# Side-chain edits in a nanobody designed against a bacterial S1 motif domain

Target, a bacterial S1 motif domain-containing protein: MKRVEEITADIEVGKIYEGRVAKLMDFGAFVNILPGKDGLVHISQISDERVENVSDKLSEGEIVKVKVLEVDKQGRVRLSMKAANE

Starting binder, a 120-residue nanobody (VHH): QLQLVETGGGLVKPGGSLRLSCVVSGFISGYYKDAWVRQAPGKELEWVSDIFDFVGVTYYADSVKGRFTISTDNAKNTLYLQMSSLKPEDTAVYYCAREVAGPYTDRYYWGQGTQVTVSS

Predicted complex (target, then binder):
Amino acid sequence: MKRVEEITADIEVGKIYEGRVAKLMDFGAFVNILPGKDGLVHISQISDERVENVSDKLSEGEIVKVKVLEVDKQGRVRLSMKAANE
Amino acid sequence: QLQLVETGGGLVKPGGSLRLSCVVSGFISGYYKDAWVRQAPGKELEWVSDIFDFVGVTYYADSVKGRFTISTDNAKNTLYLQMSSLKPEDTAVYYCAREVAGPYTDRYYWGQGTQVTVSS
Repeated sequence: MKRVEEITADIEVGKIYEGRVAKLMDFGAFVNILPGKDGLVHISQISDERVENVSDKLSEGEIVKVKVLEVDKQGRVRLSMKAANE
Repeated sequence: QLQLVETGGGLVKPGGSLRLSCVVSGFISGYYKDAWVRQAPGKELEWVSDIFDFVGVTYYADSVKGRFTISTDNAKNTLYLQMSSLKPEDTAVYYCAREVAGPYTDRYYWGQGTQVTVSS
């Protein structure tokens, strides 16, 4: 039997999602973009302006627009808020 | 479970070079921040260098900048520390560490250490 995630939509590189901030880290934030699928927004990808602390710009539970930049062979997802805002 | 094993330590004269290796066995999915941490005799742990492999960002303590280089070889699941221009104050046990971060958990894994002695 296939897993539920194999039946649902897959992550598409280049697509913009509205995701929920799941967890803040000093190097960025994890964002849930699909059921069971999370990616990482690195601190350099939060804003065009320099961001000193992730918690100054983002809060857990916040909805943000993110663009998928890359999905690697391990299934890790690189996200950008900068790229999602054109 | 991950196991981290350091090798490449030893005795070297001041001005010399060594390359430390940290072989990671096992697999845990996540985002990795890999580090070298050292402890000199009678001193507290010092965070020497780290690398966030997903984006390739590195950090170096001021005491080692320009002399040490951290790198990874993902094909061999190995972390390196290239040390040059070694000084007696670099004498320490060097540990590698991996932080495996994810949306639900953070886990930290440490090696057992390798001795580096810089002496005439």

The site lay on the target's strands and adjoining loops, where F27, F30, L40 and H42 offered packing surfaces among the charged residues K23, D26, D38, R76 and R78. All three of the nanobody's binding loops, CDR1 to CDR3, contacted it. Residues are numbered sequentially along each chain, without an antibody numbering scheme. Every structure and binding outcome described here was computed rather than measured.

## Round 1: Y32S

Binder Y32, in CDR1, only grazed target Q74 and R76. With serine swapped in, the nanobody ended up a far weaker predicted binder. The variant could not be placed confidently on the target. The tyrosine's sparse contacts do not explain the loss, though its bulk may have supported the loop.

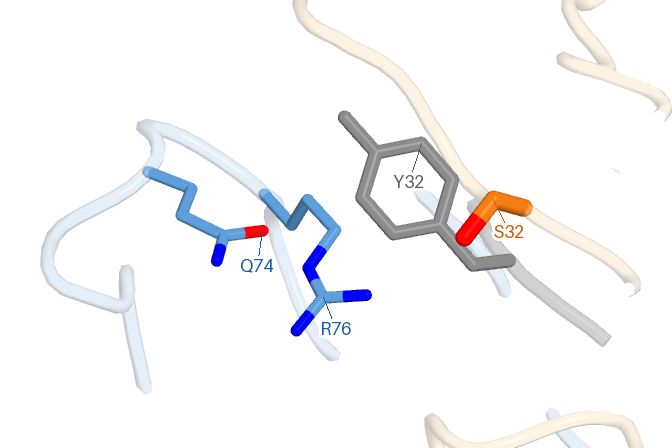
Y32S beside target Q74 and R76, with the old side chain in gray, the new one in orange and target residues in blue. These views use one predicted model apiece and draw its polar contacts as dashes; some don't hold up in repeat predictions, and the text doesn't count them.

## Round 2: G102R

In CDR3, the backbone of G102 was hydrogen-bonded to target K23. Relative to the starting design, G102R was predicted to bind worse. No reliable pose emerged, perhaps because a long, positive side chain was ill suited to a position near that lysine.

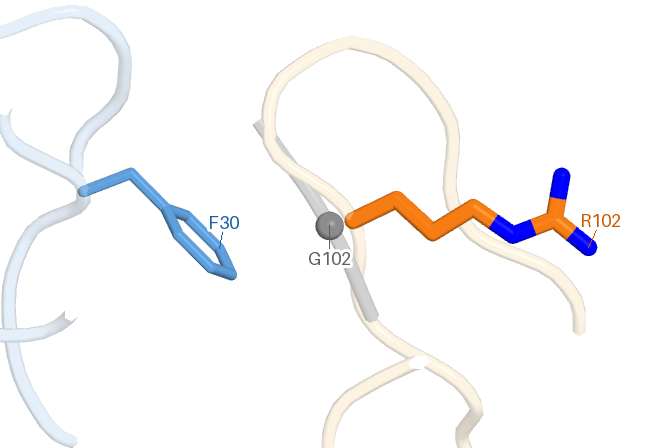
G102R shown with target F30.

## Round 3: Y31Q

Y31 of CDR1 rested against target F30, L40 and R76 and hydrogen-bonded to the backbone of V77. The computed consequence of glutamine here was a large loss of binding. The binding mode became uncertain. Glutamine can form hydrogen bonds, but probably could not replace the ring's broad nonpolar surface.

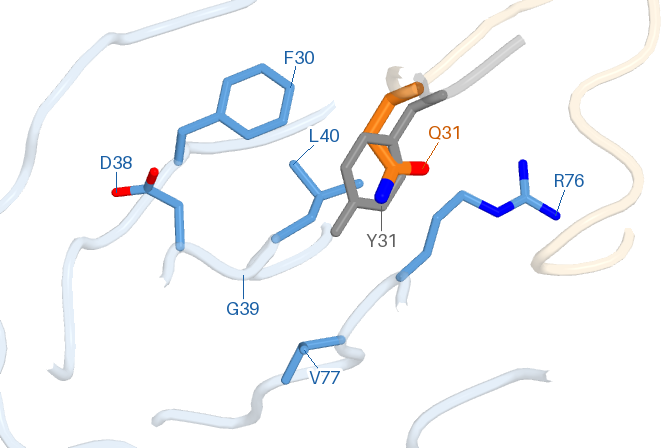
Y31Q laid onto the earlier design's pose, with target F30, L40, R76 and V77.

## Round 4: F54N

F54 of CDR2 lay against target L40, R76, V77 and R78, with a backbone hydrogen bond to R78. According to the prediction, the F54N variant bound worse than the starting design. It had no well-defined placement. A small amide was presumably a poor match for the aliphatic residues and arginine stems that the ring had covered.

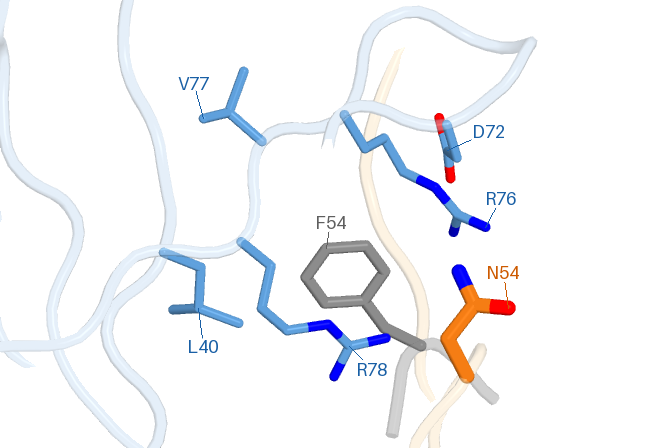
F54N overlaid on the earlier design's pose, with target L40, D72, R76, V77 and R78.

## Round 5: D106Y

D106 of CDR3 made only glancing contact with target K23 and M25. For D106Y, the prediction in short was worse binding. The complex could not be modelled with confidence. Losing a negative charge near K23, adding bulk, or both may have been responsible.

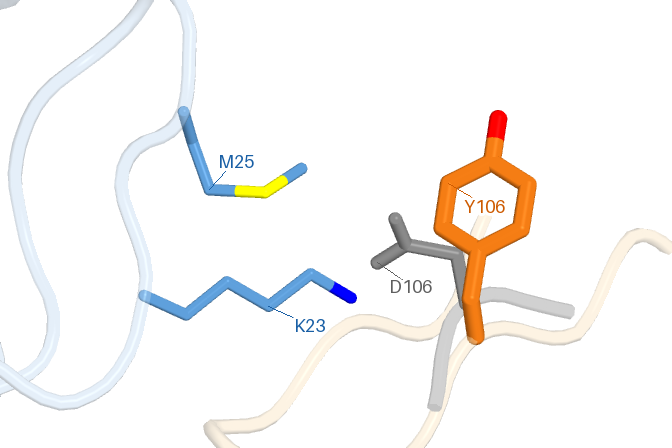
D106Y beside target K23 and M25.

## Round 6: P103Y

P103 of CDR3 sat against target F30 and D38. When evaluated, the tyrosine variant was predicted to bind more weakly than the starting design. Its pose was unresolved. Proline restricts the backbone and may have held the loop in a shape that fitted this surface.

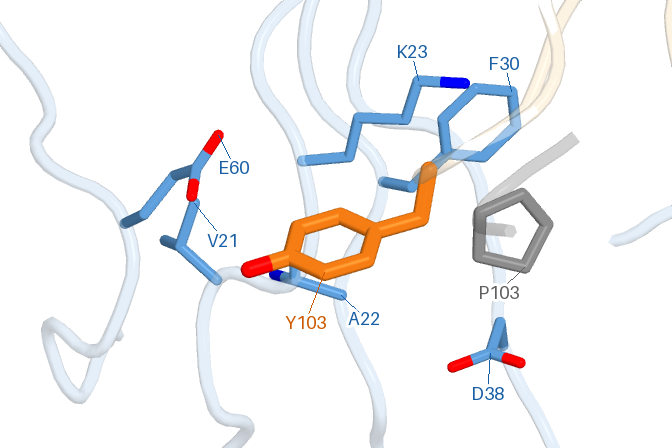
P103Y laid onto the earlier design's pose, with target residues including K23, F30 and D38.

## Round 7: P103K

Lysine next replaced the same proline against target F30 and D38. This swap left a far weaker binder in the prediction. No dependable pose was found. Although lysine could in principle pair with D38, the compact, rigid ring apparently mattered more.

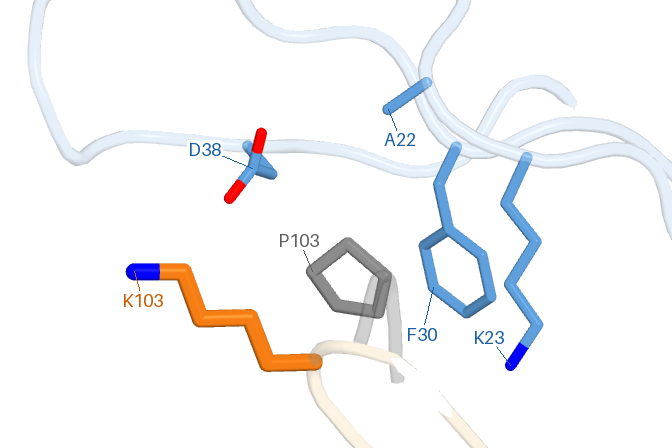
P103K overlaid on the earlier design's pose, with target A22, K23, F30 and D38.

## Round 8: Y31S

Serine replaced binder Y31, which had contacted target F30, L40, R76 and V77. Relative to the starting design, Y31S was expected to bind far worse. The model settled on no convincing complex. As with glutamine, a polar group without the aromatic ring seemed insufficient.

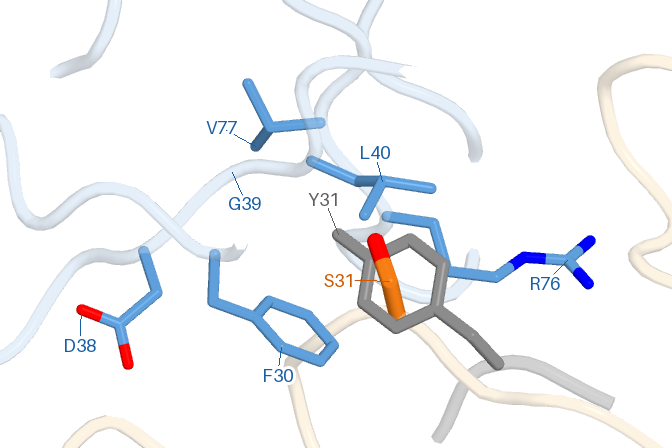
Y31S among target F30, D38, G39, L40, R76 and V77.

## Round 9: Y32I

Isoleucine replaced binder Y32 at the fringe of target Q74 and R76. The computed effect on binding was negligible, and the starting design remained the best design so far. I32 still brushed R76. Together with Y32S, this suggested that the position needed hydrophobic bulk, though not necessarily a ring.

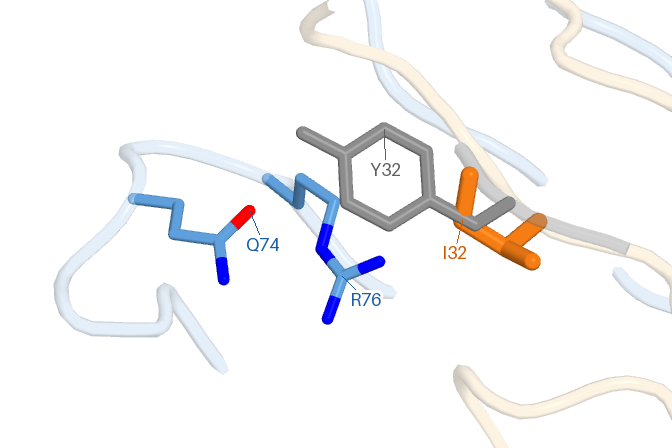
Y32I beside target Q74 and R76.

## Round 10: G102T

Threonine replaced binder G102, whose backbone bonded to target K23. According to the prediction, this variant bound better than the starting design, and G102T was carried forward. The hydrogen bond persisted, and binder D106 now packed against target M25. A small, neutral, branched side chain may have steadied the loop without arginine's length or charge.

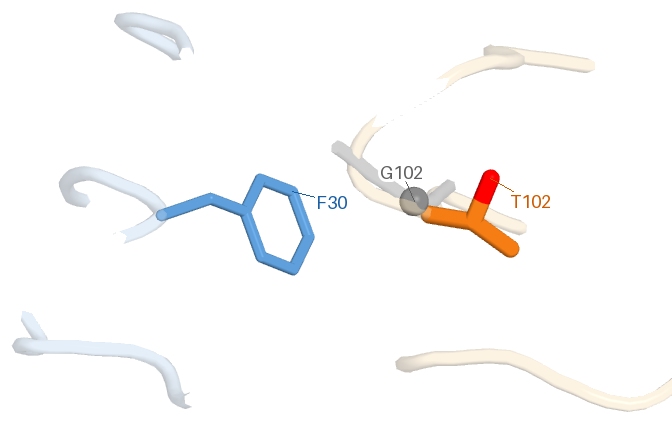
G102T shown with target F30.

## Round 11: F52I

F52 of CDR2 contacted target F27, L40 and H42. The computed verdict on F52I was weaker binding than the best design so far. I52 kept F27 and H42 but no longer reached L40, and binder A101 lost contact with target F27. Branching close to the backbone may have fitted this patch awkwardly.

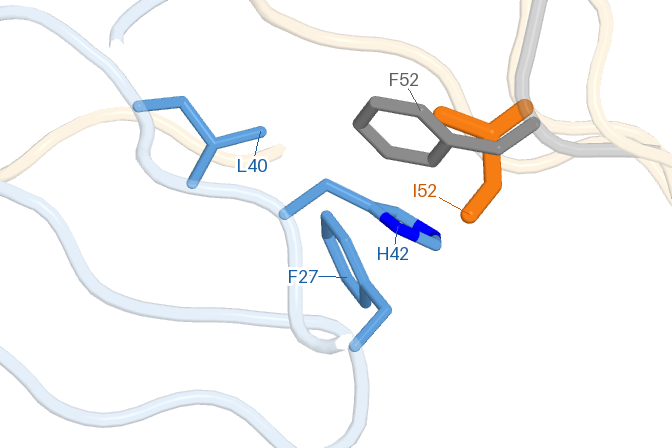
F52I with target F27, L40 and H42.

## Round 12: P103W

Tryptophan replaced binder P103 at its contact with target F30 and D38. On evaluation, predicted binding was far weaker than for the best design so far. No trustworthy pose was obtained. Tyrosine, lysine and tryptophan all add size and remove proline's backbone constraint, so either effect could have been responsible.

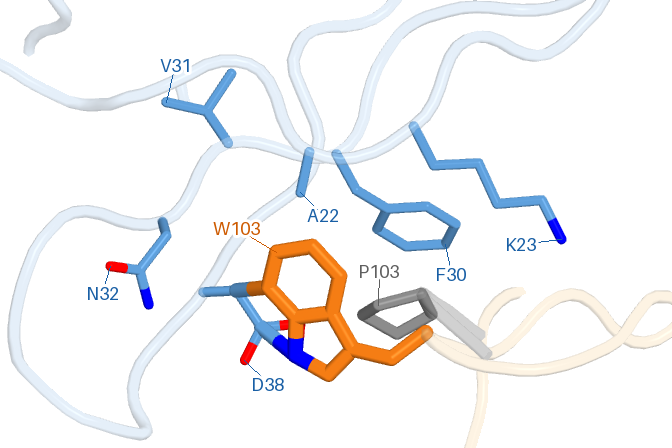
P103W with target residues including K23, F30, N32 and D38.

## Round 13: T105Q

The backbone of T105, in CDR3, formed a hydrogen bond to target K23. With glutamine in its place, predicted binding ended up weaker than for the best design so far. Q105 lost the bond and only skimmed K23, while binder D106 gained a salt bridge to that lysine. Threonine may have favored a loop shape worth more than the new charge pair.

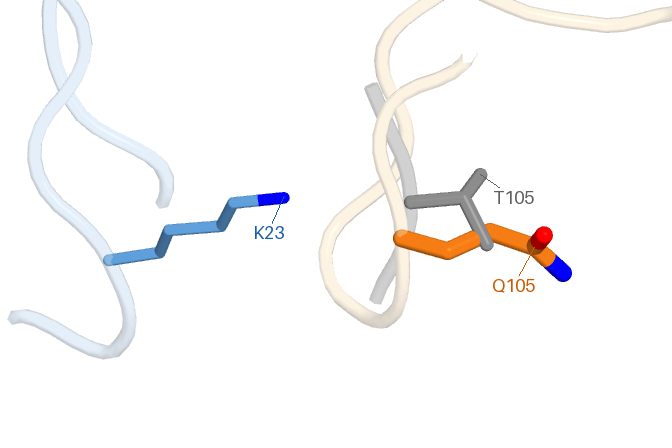
T105Q beside target K23.

## Round 14: E99R

E99 of CDR3 held its negative charge close to target D26. Relative to the best design so far, E99R was predicted to bind far better, and it was kept alongside G102T. R99 formed a salt bridge with D26 and lay against target F27. Turning repulsion into attraction probably drove the gain, helped by the added packing. It came despite the loss of salt bridges from binder K33 to target D26 and from binder D53 to target R76, and of the backbone bond from binder T102 to target K23.

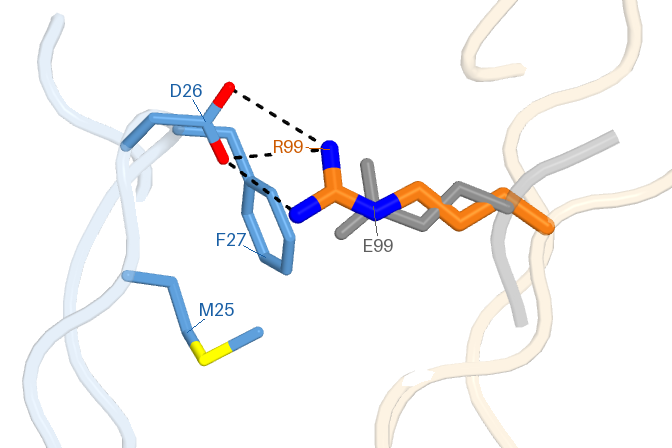
E99R with target M25, D26 and F27.

## Round 15: G30Q

G30 of CDR1 made a backbone hydrogen bond to target R76. The modelled consequence of G30Q was a large loss of binding against the best design so far. Q30 kept the bond and added packing against R76, while binder F54 traded contact with target D72 for L40. Making room for a side chain may have shifted the neighboring interface unfavorably.

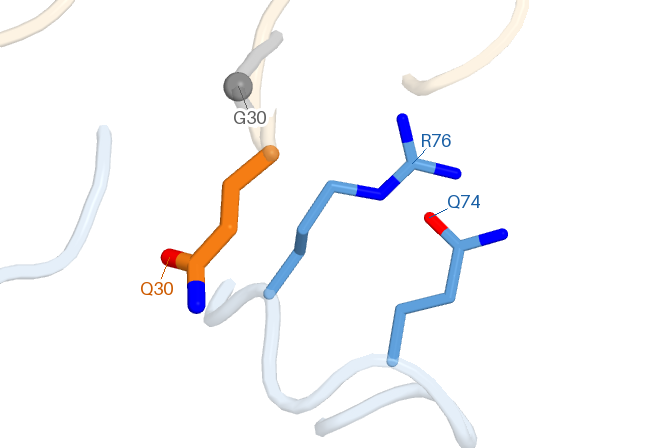
G30Q beside target Q74 and R76.

## Round 16: D106E

Binder D106 by now rested against target M25. The prediction had the D106E variant binding far worse than the best design so far. E106 still touched M25, but binder K33 parted from target F27, and binder F54 from target D72. Since the charge was unchanged, this result and D106Y suggested a need for a short side chain, although the contacts hardly explain so large a drop.

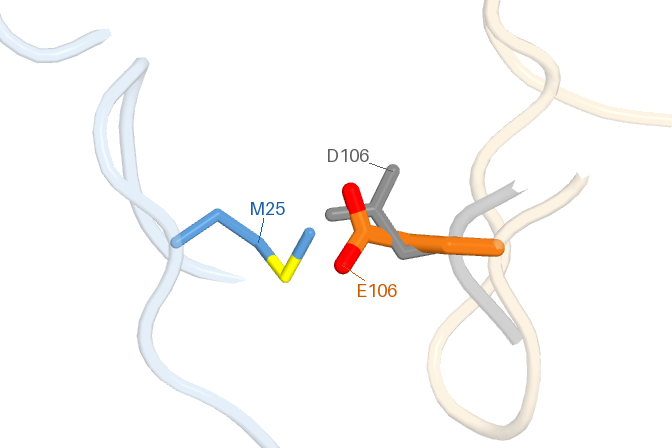
D106E beside target M25.

## Round 17: G30L

Leucine replaced binder G30, the backbone partner of target R76. In brief, G30L was expected to bind far worse than the best design so far. L30 leaned on target Q74 and R76 but lost the hydrogen bond. Binder F54 again exchanged target D72 for L40, and binder P103 left target D38. With both polar and nonpolar replacements disfavored, glycine's small size or backbone freedom probably mattered.

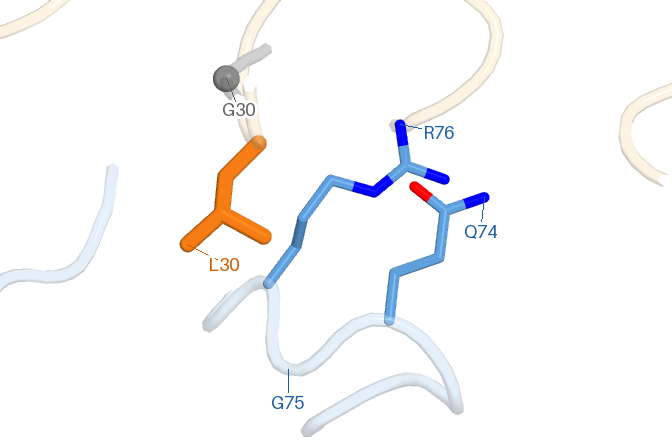
G30L with target Q74, G75 and R76.

## Round 18: F52M

Methionine replaced binder F52 against target F27, L40 and H42. This variant was computed to bind more strongly than the best design so far, and the edit was kept. M52 retained only the contact with target F27. Binder Y59 now met target H42, while binder K33 lost its contact with target F27. A flexible, unbranched chain may have let neighboring residues settle in a way that isoleucine did not, although F52I was tested without E99R.

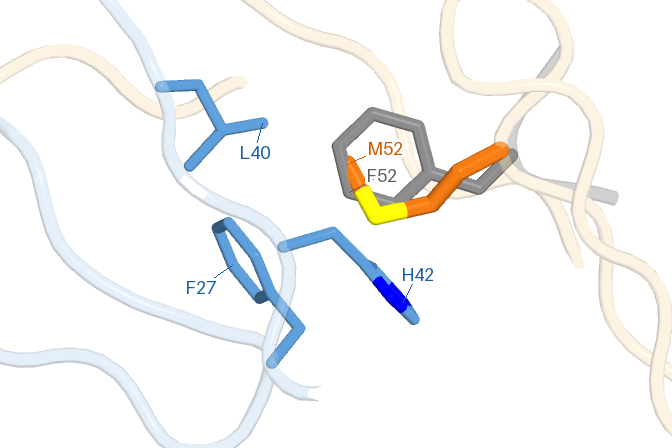
F52M with target F27, L40 and H42.

## The final design: F52M, E99R and G102T

The best design overall combined these three edits. It was predicted to bind far better than the start, with a confidently modelled interface.

Final sequence: QLQLVETGGGLVKPGGSLRLSCVVSGFISGYYKDAWVRQAPGKELEWVSDIMDFVGVTYYADSVKGRFTISTDNAKNTLYLQMSSLKPEDTAVYYCARRVATPYTDRYYWGQGTQVTVSS

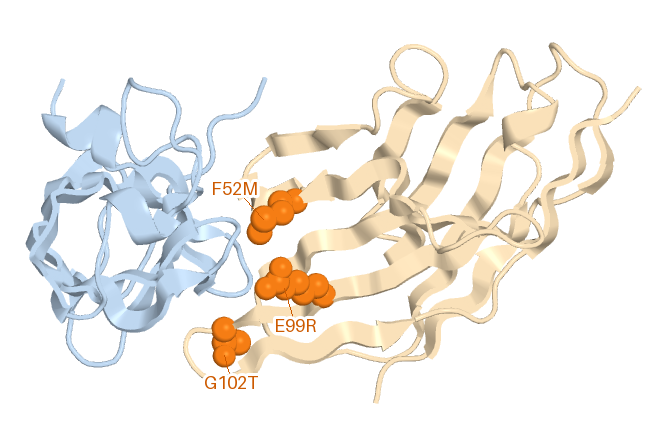
The whole final complex, with the target in pale blue, the binder in pale orange and the side chains that differ from the start as orange spheres.

## What this target wants from a binder

The predictions favored aromatic residues at binder positions 31 and 54, together covering target F30, L40 and the strand from R76 to R78. They strongly favored arginine over glutamate at position 99, opposite target D26 and F27. Methionine was preferred at position 52, also against target F27, with binder V55, V57 and Y59 covering target H42.

Around these contacts, the predictions favored binder residues that plausibly maintain loop shape: glycine at 30, a bulky hydrophobic residue at 32, threonine at 102 and 105, proline at 103 and aspartate at 106. They argued against smaller polar residues at 31, 32 and 54, a negative charge facing target D26, isoleucine at 52, arginine at 102, and larger side chains at 30, 103, 105 and 106, even where these added contacts.